# Editing a nanobody against acylneuraminate cytidylyltransferase

The target is acylneuraminate cytidylyltransferase from Verrucomicrobiota.

Target sequence: MLNMKVVGSVIARLGSKRLTYKNLLPYKGVPLVLRAVKFLELCPIVDQVVLSTDSELIARTCMESKAEILLRPDELAEDDVASIPVFHHIIEHFSCDVHVNYNCNFPECSPEVVAKAVALANDTGEALSVPYAIWAQTRERIFNYGNPFEINATRFEDDRIHPLDVHHMEDLLAVHRAHQPDLPDEWSRTIEKKE

Starting nanobody, numbered sequentially rather than by an antibody scheme: EVQLVESGGGLVQAGGSLRLSCVASGITFEDSPNAWYRQPPGNERDWVATIGKSGTLVADSVKGRFTVSRDNAKNTLYLQMNSLEPEDTATYYCWDKNTNIWGQGTLVTVSS

Predicted complex (target, then binder):
């Protein structure tokens, strides 16, 4: 652990079929993508944070962070592109011993899960949480086309990954209602008058 | 020489409060993430909280009860612990990410 360089990444495209511009929508007041980047910046095990995106808008949303911004070439921005080619692109530009990806669909996670995934990947080559919130791979696994299709990845579960998986508007709206259940009185008066 | 020195531990009754301090010398906390960890008797060291430029995170087990902060002018990291429970009994360690240096620890014992 002490001699190992860990790159943490968020991969985010502007497009989303189930919820338009999902990665830019707020979760407890912070855009999902920015929240994910800030989470990795606060993880003790992560040495460098990289945001891989197809979108200048997503990149600018994360400009206040210290993450390195990596804009994808067009061929890696297509809807059907698998994650591994994107991870390969990241580690070509940002050298590391272990790469750990955080899926921003799971906005509630603990830095200890990230550390666990990195340790498991360092021991076995590849670790993947169930459900997929954290995916860690050694540099060797990624460059030698680590085989996520083979049943060799160390899969693990951890209760410190909150099961909320943000895919639809209902998921986000439920959280916003729970966080601030009362609408301000002036919303109805303001909206009606400003039309 | 880089040193991190924790203080403020002790014996406290359940429901009580303590404030831990960690003073750094030989480094500056300002641009580094810093963290608190704790090691309960006979157990592994657990993450408690992190502070950095991006904000703070606290473990779910202490959320709402513990607050991490720092005073950059005094080069000091703090952990405010409220509503203490016997399960919070542990040696508390300060950690600096840029140097990967740990303090010696300060013991907190929470009695029922």
């Amino acid at each position: 652990m002490l001699n190992m360089k860990v790159v943490g990444s968020v991969i985010a495209r502007l497009g989303s079929k189930r919820l338009t511009y999902k990665n830019l929508l707020p979760y407890k007041g912070v855009p999902l993508v920015l929240r994910a980047v800030k989470f990795l910046e606060l993880c003790p095990i992560v040495d460098q944070v990289v945001l891989s995106t197809d979108s200048e808008l997503i990149a600018r949303t994360c400009m206040e962070s210290k993450a390195e911004i990596l804009l994808r070439p067009d061929e890696l921005a297509e809807d059907d592109v698998a994650s591994i080619p994107v991870f390969h692109h990241i580690i070509e530009h940002f050298s590391c011993d272990v790469h750990v990806n955080y899926n921003c669909n799971f906005p509630e996670c603990s830095p200890e899960v990230v550390a666990k995934a990195v340790a498991l990947a360092n021991d076995t080559g590849e670790a993947l949480s169930v459900p997929y919130a954290i995916w860690a791979q050694t540099r060797e696994r990624i460059f030698n086309y680590g085989n996520p299709f083979e049943i060799n990845a160390t899969r693990f579960e951890d209760d410190r990954i909150h099961p909320l998986d943000v895919h639809h508007m209902e998921d986000l709206l439920a959280v916003h209602r729970a966080h601030q259940p009362d609408l301000p009185d002036e919303w109805s008066r303001t909206i009606e008058k400003k039309e | 020489e880089v040193q991190l020195v924790e203080s403020g531990g002790g014996l406290v009754q359940a429901g009580g409060s303590l404030r831990l301090s960690c003073v750094a010398s030989g480094i500056t906390f300002e641009d580094s993430p810093n963290a608190w960890y704790r090691q309960p008797p006979g157990n592994e060291r657990d993450w408690v909280a992190t502070i950095g430029k991006s904000g703070t995170l606290v473990a779910d087990s202490v959320k709402g009860r513990f607050t991490v902060s720092r005073d950059n002018a005094k080069n000091t990291l703090y952990l405010q612990m409220n509503s203490l429970e016997p399960e919070d009994t542990a040696t508390y360690y300060c950690w600096d990410k840029n140097t990967n240096i740990w303090g010696q620890g300060t013991l907190v014992t929470v009695s029922s």

All structures and outcomes here come from computation, not experiment.

## Round 1: S32H and P33I

In the binder's CDR1, Ser32 makes no lasting contact and Pro33 grazes target Glu41. Would S32H with P33I loosen the binder's grip?

No, its predicted grip tightens, and this variant becomes the current lead. His32 stays free, while Ile33 brushes target Glu41 and Leu42. Such faint contacts do not explain the gain.

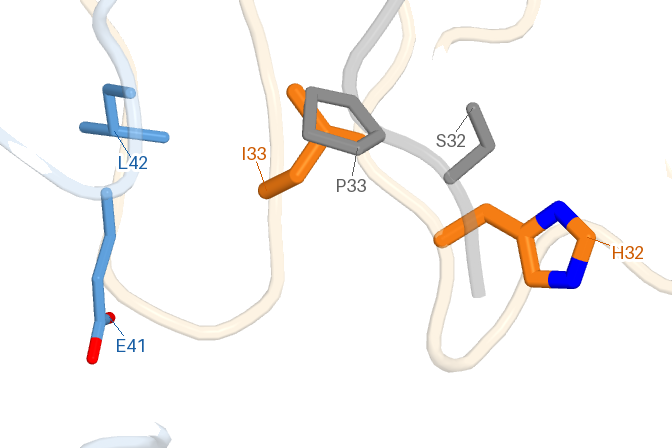
P33I and S32H near target Glu41 and Leu42, with old side chains gray, new ones orange and target residues blue. These views use one predicted model apiece and draw its polar contacts as dashes; the text follows the consensus of the predictions, so the two can differ.

## Round 2: G55D

Binder Gly55, in CDR2, skims target Leu42. Would G55D be a step backward?

Yes, predicted binding worsens, and the edit is dropped. Asp55 forms a salt bridge with target Lys38, but binder Ser54 stops packing against that lysine. The new charge pair may not repay the lost packing.

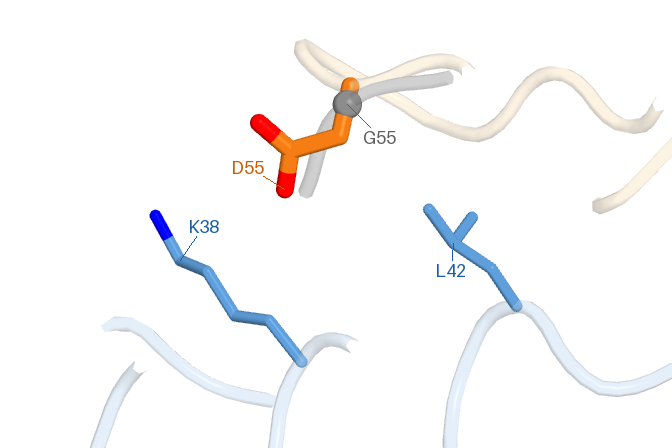
G55D beside target Lys38 and Leu42.

## Round 3: F29L and G52R

Binder Phe29 in CDR1 has no stable contact, and Gly52 in CDR2 just reaches target Leu42. How would F29L with G52R change engagement?

Modelled engagement weakens sharply, so neither is kept. The variant cannot be placed reliably on the target. Arginine may crowd the space around glycine, though this round cannot separate the edits.

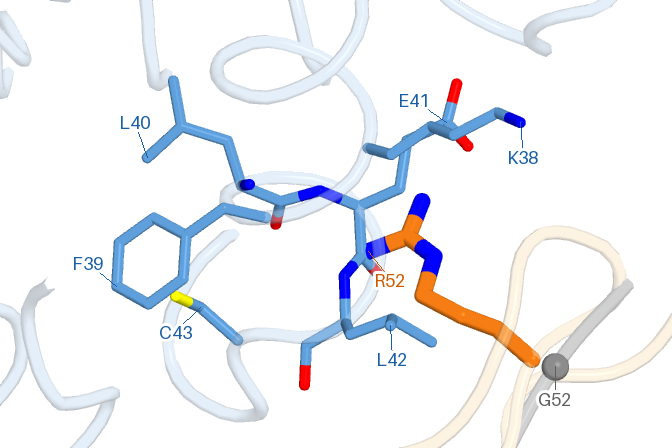
G52R overlaid on the lead's pose, with target Lys38 through Cys43.

## Round 4: K53R

In the current lead, CDR2's Lys53 has no regular target partner. Does K53R outperform that lead?

No, they are predicted to perform alike, and lysine stays. Arg53 rests against target Lys66, where repulsion between positive charges may cancel the added packing.

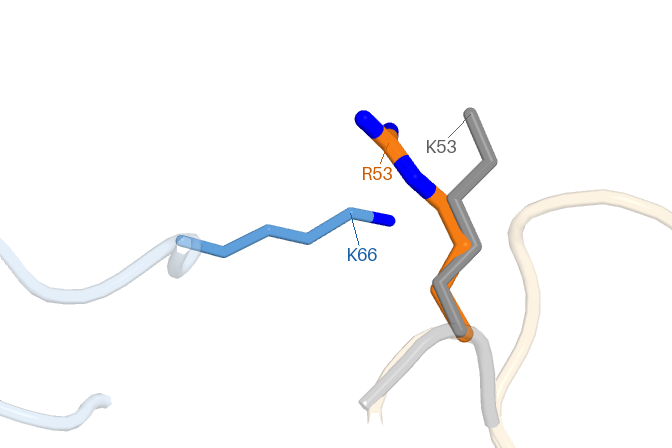
K53R beside target Lys66.

## Round 5: D31G and L57N

The backbone of binder Asp31 in CDR1 hydrogen-bonds to target Lys66, while CDR2's Leu57 nestles against target Phe39, Leu42 and Pro111. Would a variant with D31G and L57N lose grip?

Yes, its computed grip loosens greatly, and it is discarded. No dependable pose emerges. Polar asparagine probably suits that hydrophobic patch poorly, though glycine could also make CDR1 too flexible.

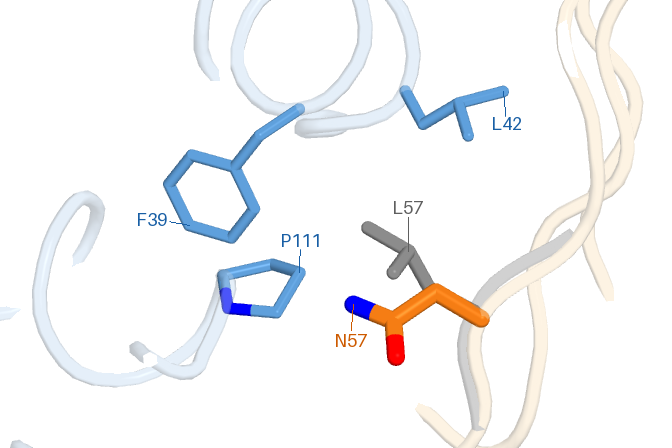
L57N overlaid on the lead's pose, with target Phe39, Leu42 and Pro111.

## Round 6: T50I

Binder Thr50, in CDR2, lies against target Leu42 and hydrogen-bonds to its backbone. Would T50I set the binder back?

Yes, predicted binding is far worse, so threonine stays. The variant finds no convincing placement. Isoleucine lacks the bonding hydroxyl and adds bulk, and either could be responsible.

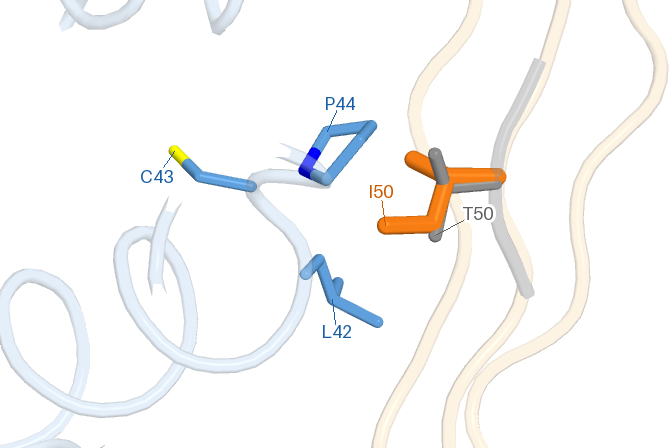
T50I overlaid on the lead's pose, with target Leu42, Cys43 and Pro44.

## Round 7: I33V, K53R and N98D

Binder Ile33 brushes target Glu41 and Leu42, while binder Lys53 and CDR3's Asn98 touch nothing consistently. How would I33V, K53R and N98D together change engagement?

They strengthen predicted engagement, and all three enter the current lead. Val33 only grazes target Glu41 and the other two have no lasting partners, so the contacts leave the gain unexplained.

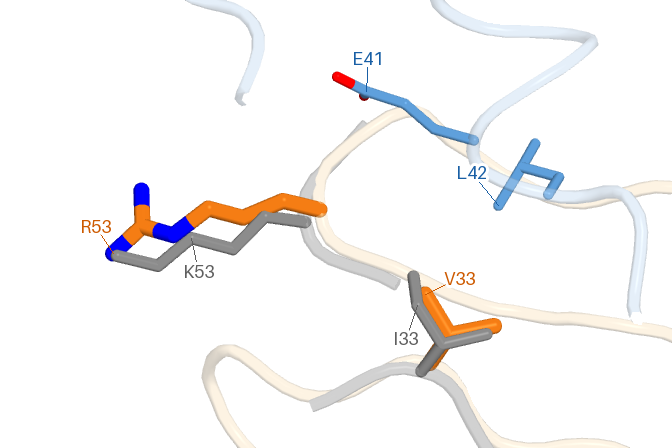
K53R and I33V, with target Glu41 and Leu42.

## Round 8: N100K

Binder Asn100, in CDR3, has no stable hold on the target. Does N100K outperform the current lead?

Yes, it is predicted to bind better and takes over as lead. Lys100 forms a salt bridge with target Asp47, the likely source of the gain. Meanwhile, target Glu41 gains a hydrogen bond from binder Lys97 to its backbone and loses one with binder Ser54.

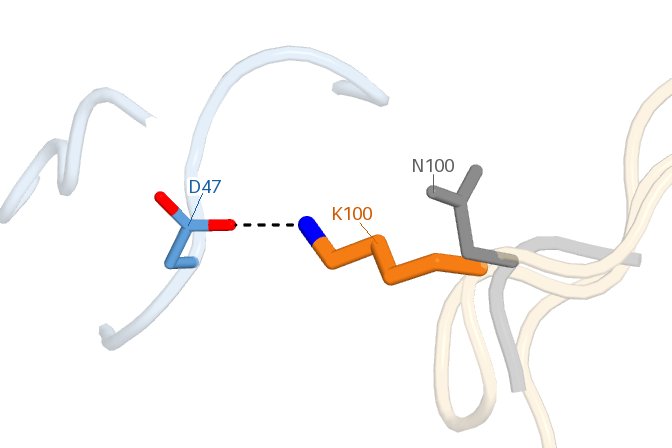
N100K beside target Asp47.

## Round 9: R53K and V58Y

Neither Arg53 nor Val58 in CDR2 keeps contact with the target. Would R53K with V58Y cost the binder grip?

No, its modelled grip stays about the same, and the lead stands. Neither new residue engages the target. Binder Ser54 regains its hydrogen bond to target Glu41, without evident benefit.

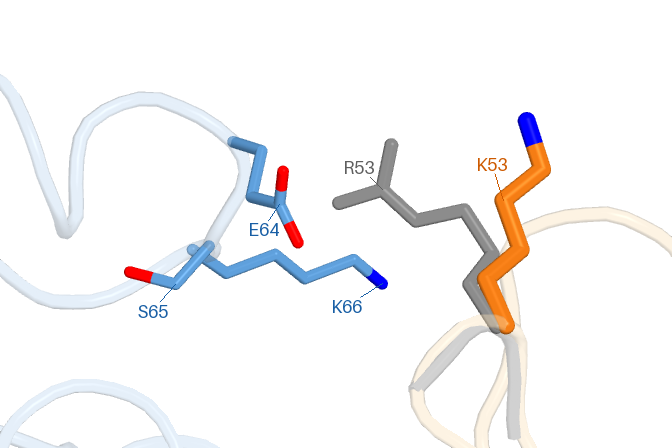
R53K near target Glu64, Ser65 and Lys66.

## Round 10: R53E and K97E

Binder Arg53 has no fixed partner, but CDR3's Lys97 hydrogen-bonds to the backbone of target Glu41, Cys43 and Val46 and leans on Pro44. Would R53E with K97E be a step backward?

Yes, a large one in predicted binding, and both are rejected. No reliable pose remains. K97E is the likelier cause, since glutamate cannot donate lysine's hydrogen bonds to backbone carbonyls.

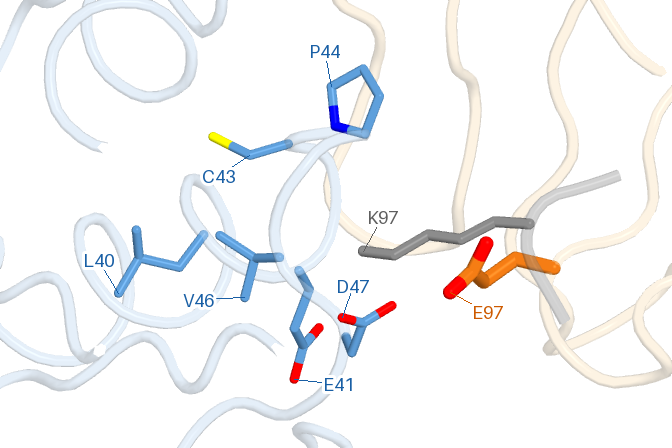
K97E with target Glu41, Cys43, Pro44, Val46 and Asp47.

## Round 11: R53W

Binder Arg53 still lacks a steady partner. How would R53W change engagement?

Computed engagement is essentially unchanged, so arginine remains. Trp53 lies against target Glu41 and Lys66, but covering these charged residues apparently earns little.

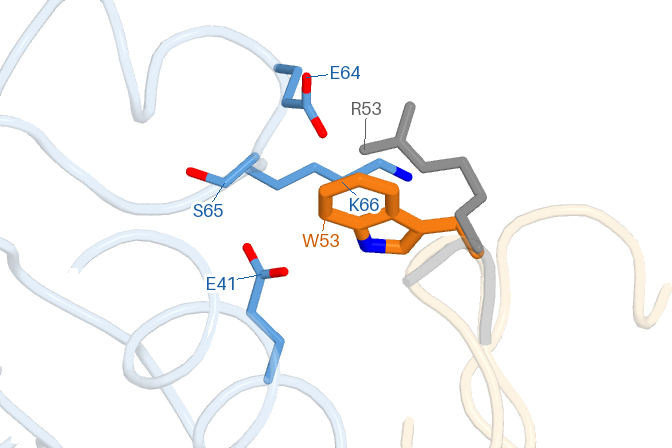
R53W with target Glu41, Glu64, Ser65 and Lys66.

## Round 12: G52R

Binder Gly52 lightly touches target Leu42. Does G52R alone outperform the current lead?

No, it is predicted to underperform badly, and glycine stays. As in round 3, no trustworthy pose appears, and this time arginine alone is responsible. There is probably too little room beside the target helix.

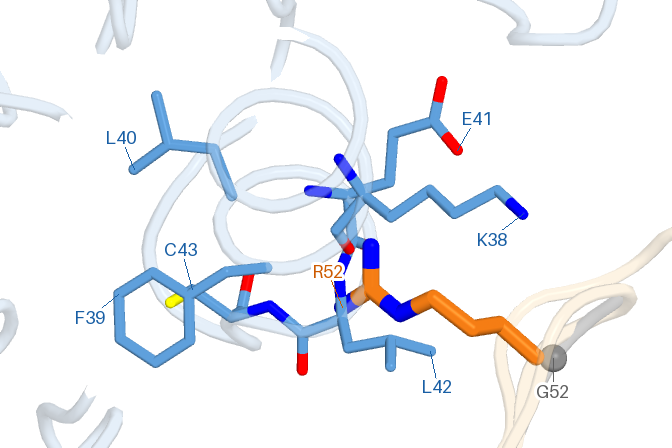
G52R overlaid on the lead's pose, with target Lys38 through Cys43.

## Round 13: T50L, W95Y and K97I

Binder Thr50 bonds to the target backbone at Leu42, and binder Lys97 at Glu41, Cys43 and Val46. CDR3's Trp95 rests on target Pro44. Would T50L, W95Y and K97I together loosen the grip?

Yes, the predicted grip loosens greatly, and none is retained. The variant has no credible placement. Losing both hydrogen-bonding side chains is a plausible cause, but the smaller ring at position 95 may contribute.

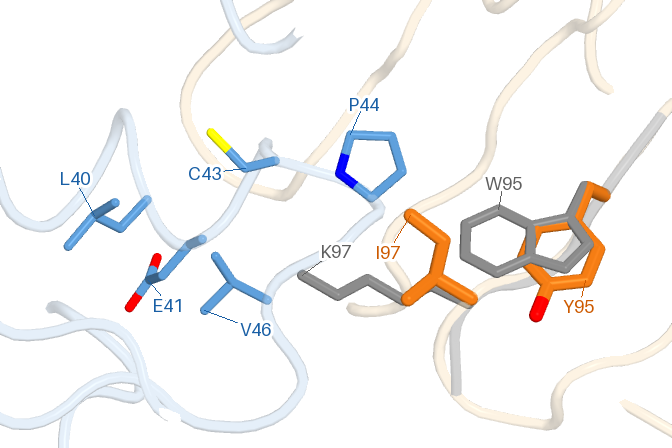
K97I and W95Y overlaid on the lead's pose, with target Glu41, Cys43, Pro44 and Val46.

## Round 14: G52D

Binder Gly52 makes only glancing contact with target Leu42. Would G52D be a step backward?

Yes, modelled binding worsens severely, and the edit is dropped. Asp52 presses against target Leu42 but sits near the negative Glu41, while binder Ser54 loses its packing with target Lys38. Charge repulsion probably compounds crowding.

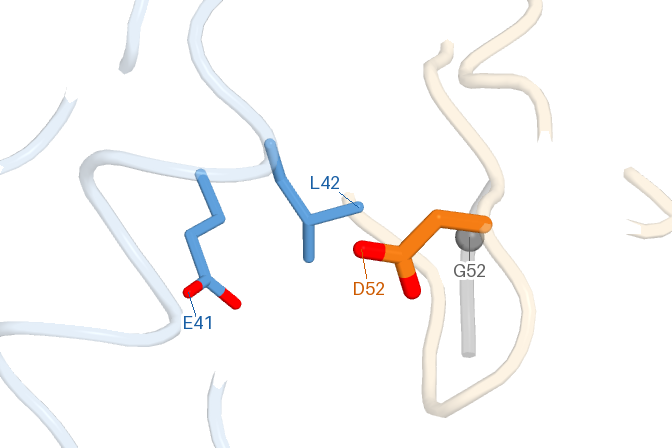
G52D beside target Glu41 and Leu42.

## Round 15: T50S, R53K and L57T

In CDR2, Arg53 is free, Thr50 holds target Leu42, and Leu57 covers target Phe39, Leu42 and Pro111. How would T50S, R53K and L57T change engagement?

They weaken predicted engagement and are set aside. Ser50 preserves threonine's contacts, but Thr57 no longer reaches target Phe39, suggesting that reduced hydrophobic cover matters. Binder Asp60 gains a backbone hydrogen bond with target Glu112, although their negative charges also draw close.

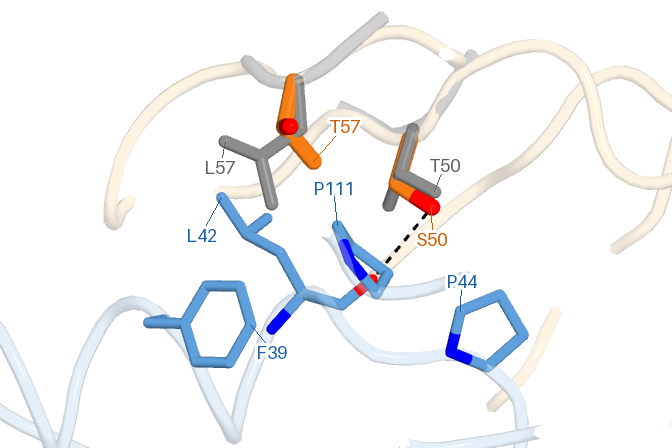
L57T and T50S, with target Phe39, Leu42, Pro44 and Pro111.

## Round 16: N34S, G52H and G55D

Binder Asn34 in CDR1 has no lasting contact, while Gly52 and Gly55 skim target Leu42. Do N34S, G52H and G55D together outperform the current lead?

No, the variant underperforms in prediction and is not kept. Ser34 stays free, His52 hydrogen-bonds to target Glu41 and touches Lys66, and Asp55 pairs with target Lys38. Further contacts form with target Glu64 and Lys66. However, binder Tyr37, Ser54 and Asp60 lose their packing against target Pro44, Lys38 and Arg160, respectively. The binder may shift to accommodate the larger side chains.

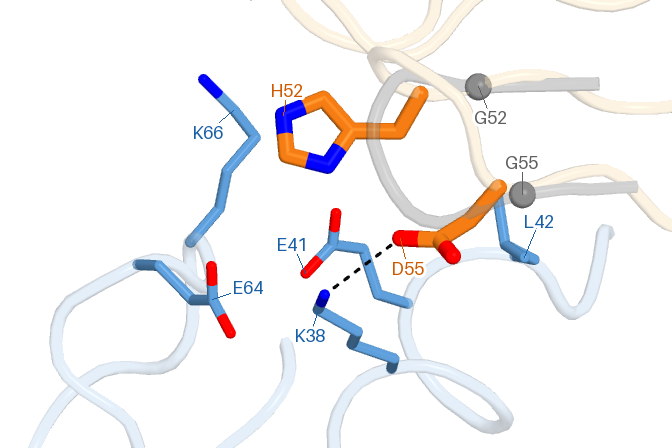
G52H and G55D, with target Lys38, Glu41, Leu42, Glu64 and Lys66.

## Round 17: K97D

Binder Lys97 bonds to the target backbone at Glu41, Cys43 and Val46 and lies along Pro44. Would a K97D variant lose grip?

Yes, its expected grip is far looser, so lysine stays. No dependable pose is found. Short, negative aspartate presumably cannot replace an amine among backbone carbonyls, which also fits round 10.

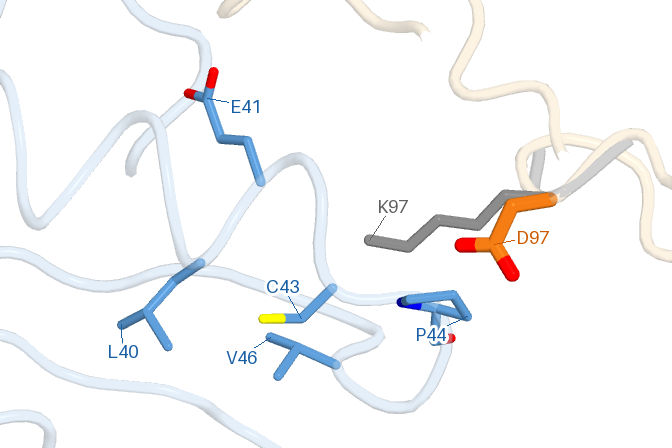
K97D overlaid on the lead's pose, with target Glu41, Cys43, Pro44 and Val46.

## Round 18: T56Y and D98A

CDR2's Thr56 grazes target Leu42, and CDR3's Asp98 just reaches target Lys66. Would T56Y with D98A be a step backward?

No, predicted binding more or less stands still, and the lead is unchanged. Tyr56 still only brushes target Leu42 and Ala98 has no stable contact, suggesting that both positions are peripheral.

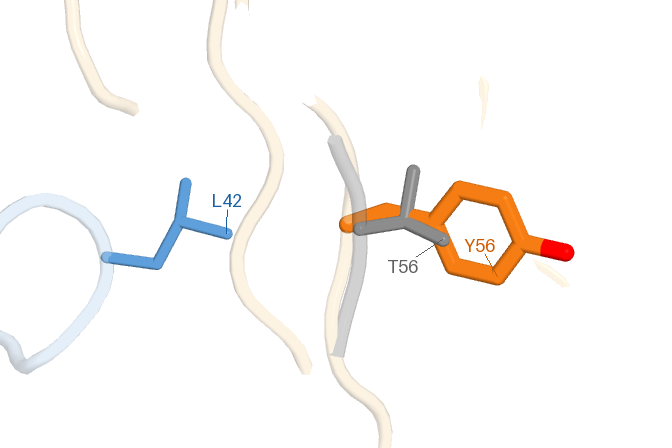
T56Y beside target Leu42.

## The best design

The round 8 design is best overall, with predicted binding far better than the starting nanobody's. It carries S32H, P33V, K53R, N98D and N100K.

Final sequence: EVQLVESGGGLVQAGGSLRLSCVASGITFEDHVNAWYRQPPGNERDWVATIGRSGTLVADSVKGRFTVSRDNAKNTLYLQMNSLEPEDTATYYCWDKDTKIWGQGTLVTVSS

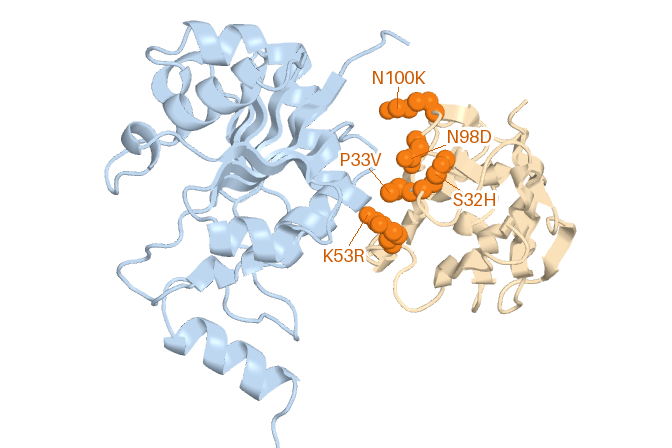
The final complex, with the target pale blue, the binder pale orange and side chains that differ from the start as orange spheres.

## What does this target want from a binder?

The predictions favor hydrogen-bond donors aimed at the target backbone from Glu41 to Val46, where a helix gives way to a loop. The binder supplies a small hydroxyl side chain at position 50 and a lysine at 97. Another lysine, at 100, improves predicted binding and pairs with target Asp47.

They also favor hydrophobic cover around these bonds. Binder Leu57 spans target Phe39, Leu42 and Pro111, while the binder's aromatic Tyr37, Trp47 and Trp95 gather around target Pro44, though none of these is tested alone. Binder positions 52 and 55 do best as glycine, while 53 accepts lysine, arginine or tryptophan about equally.

The predictions argue against an acid at binder position 97, larger nonpolar residues at 50, bulk or charge at 52, aspartate at 55 and probably polar residues at 57. New contacts, even salt bridges, appear to be a poor trade when they displace existing packing.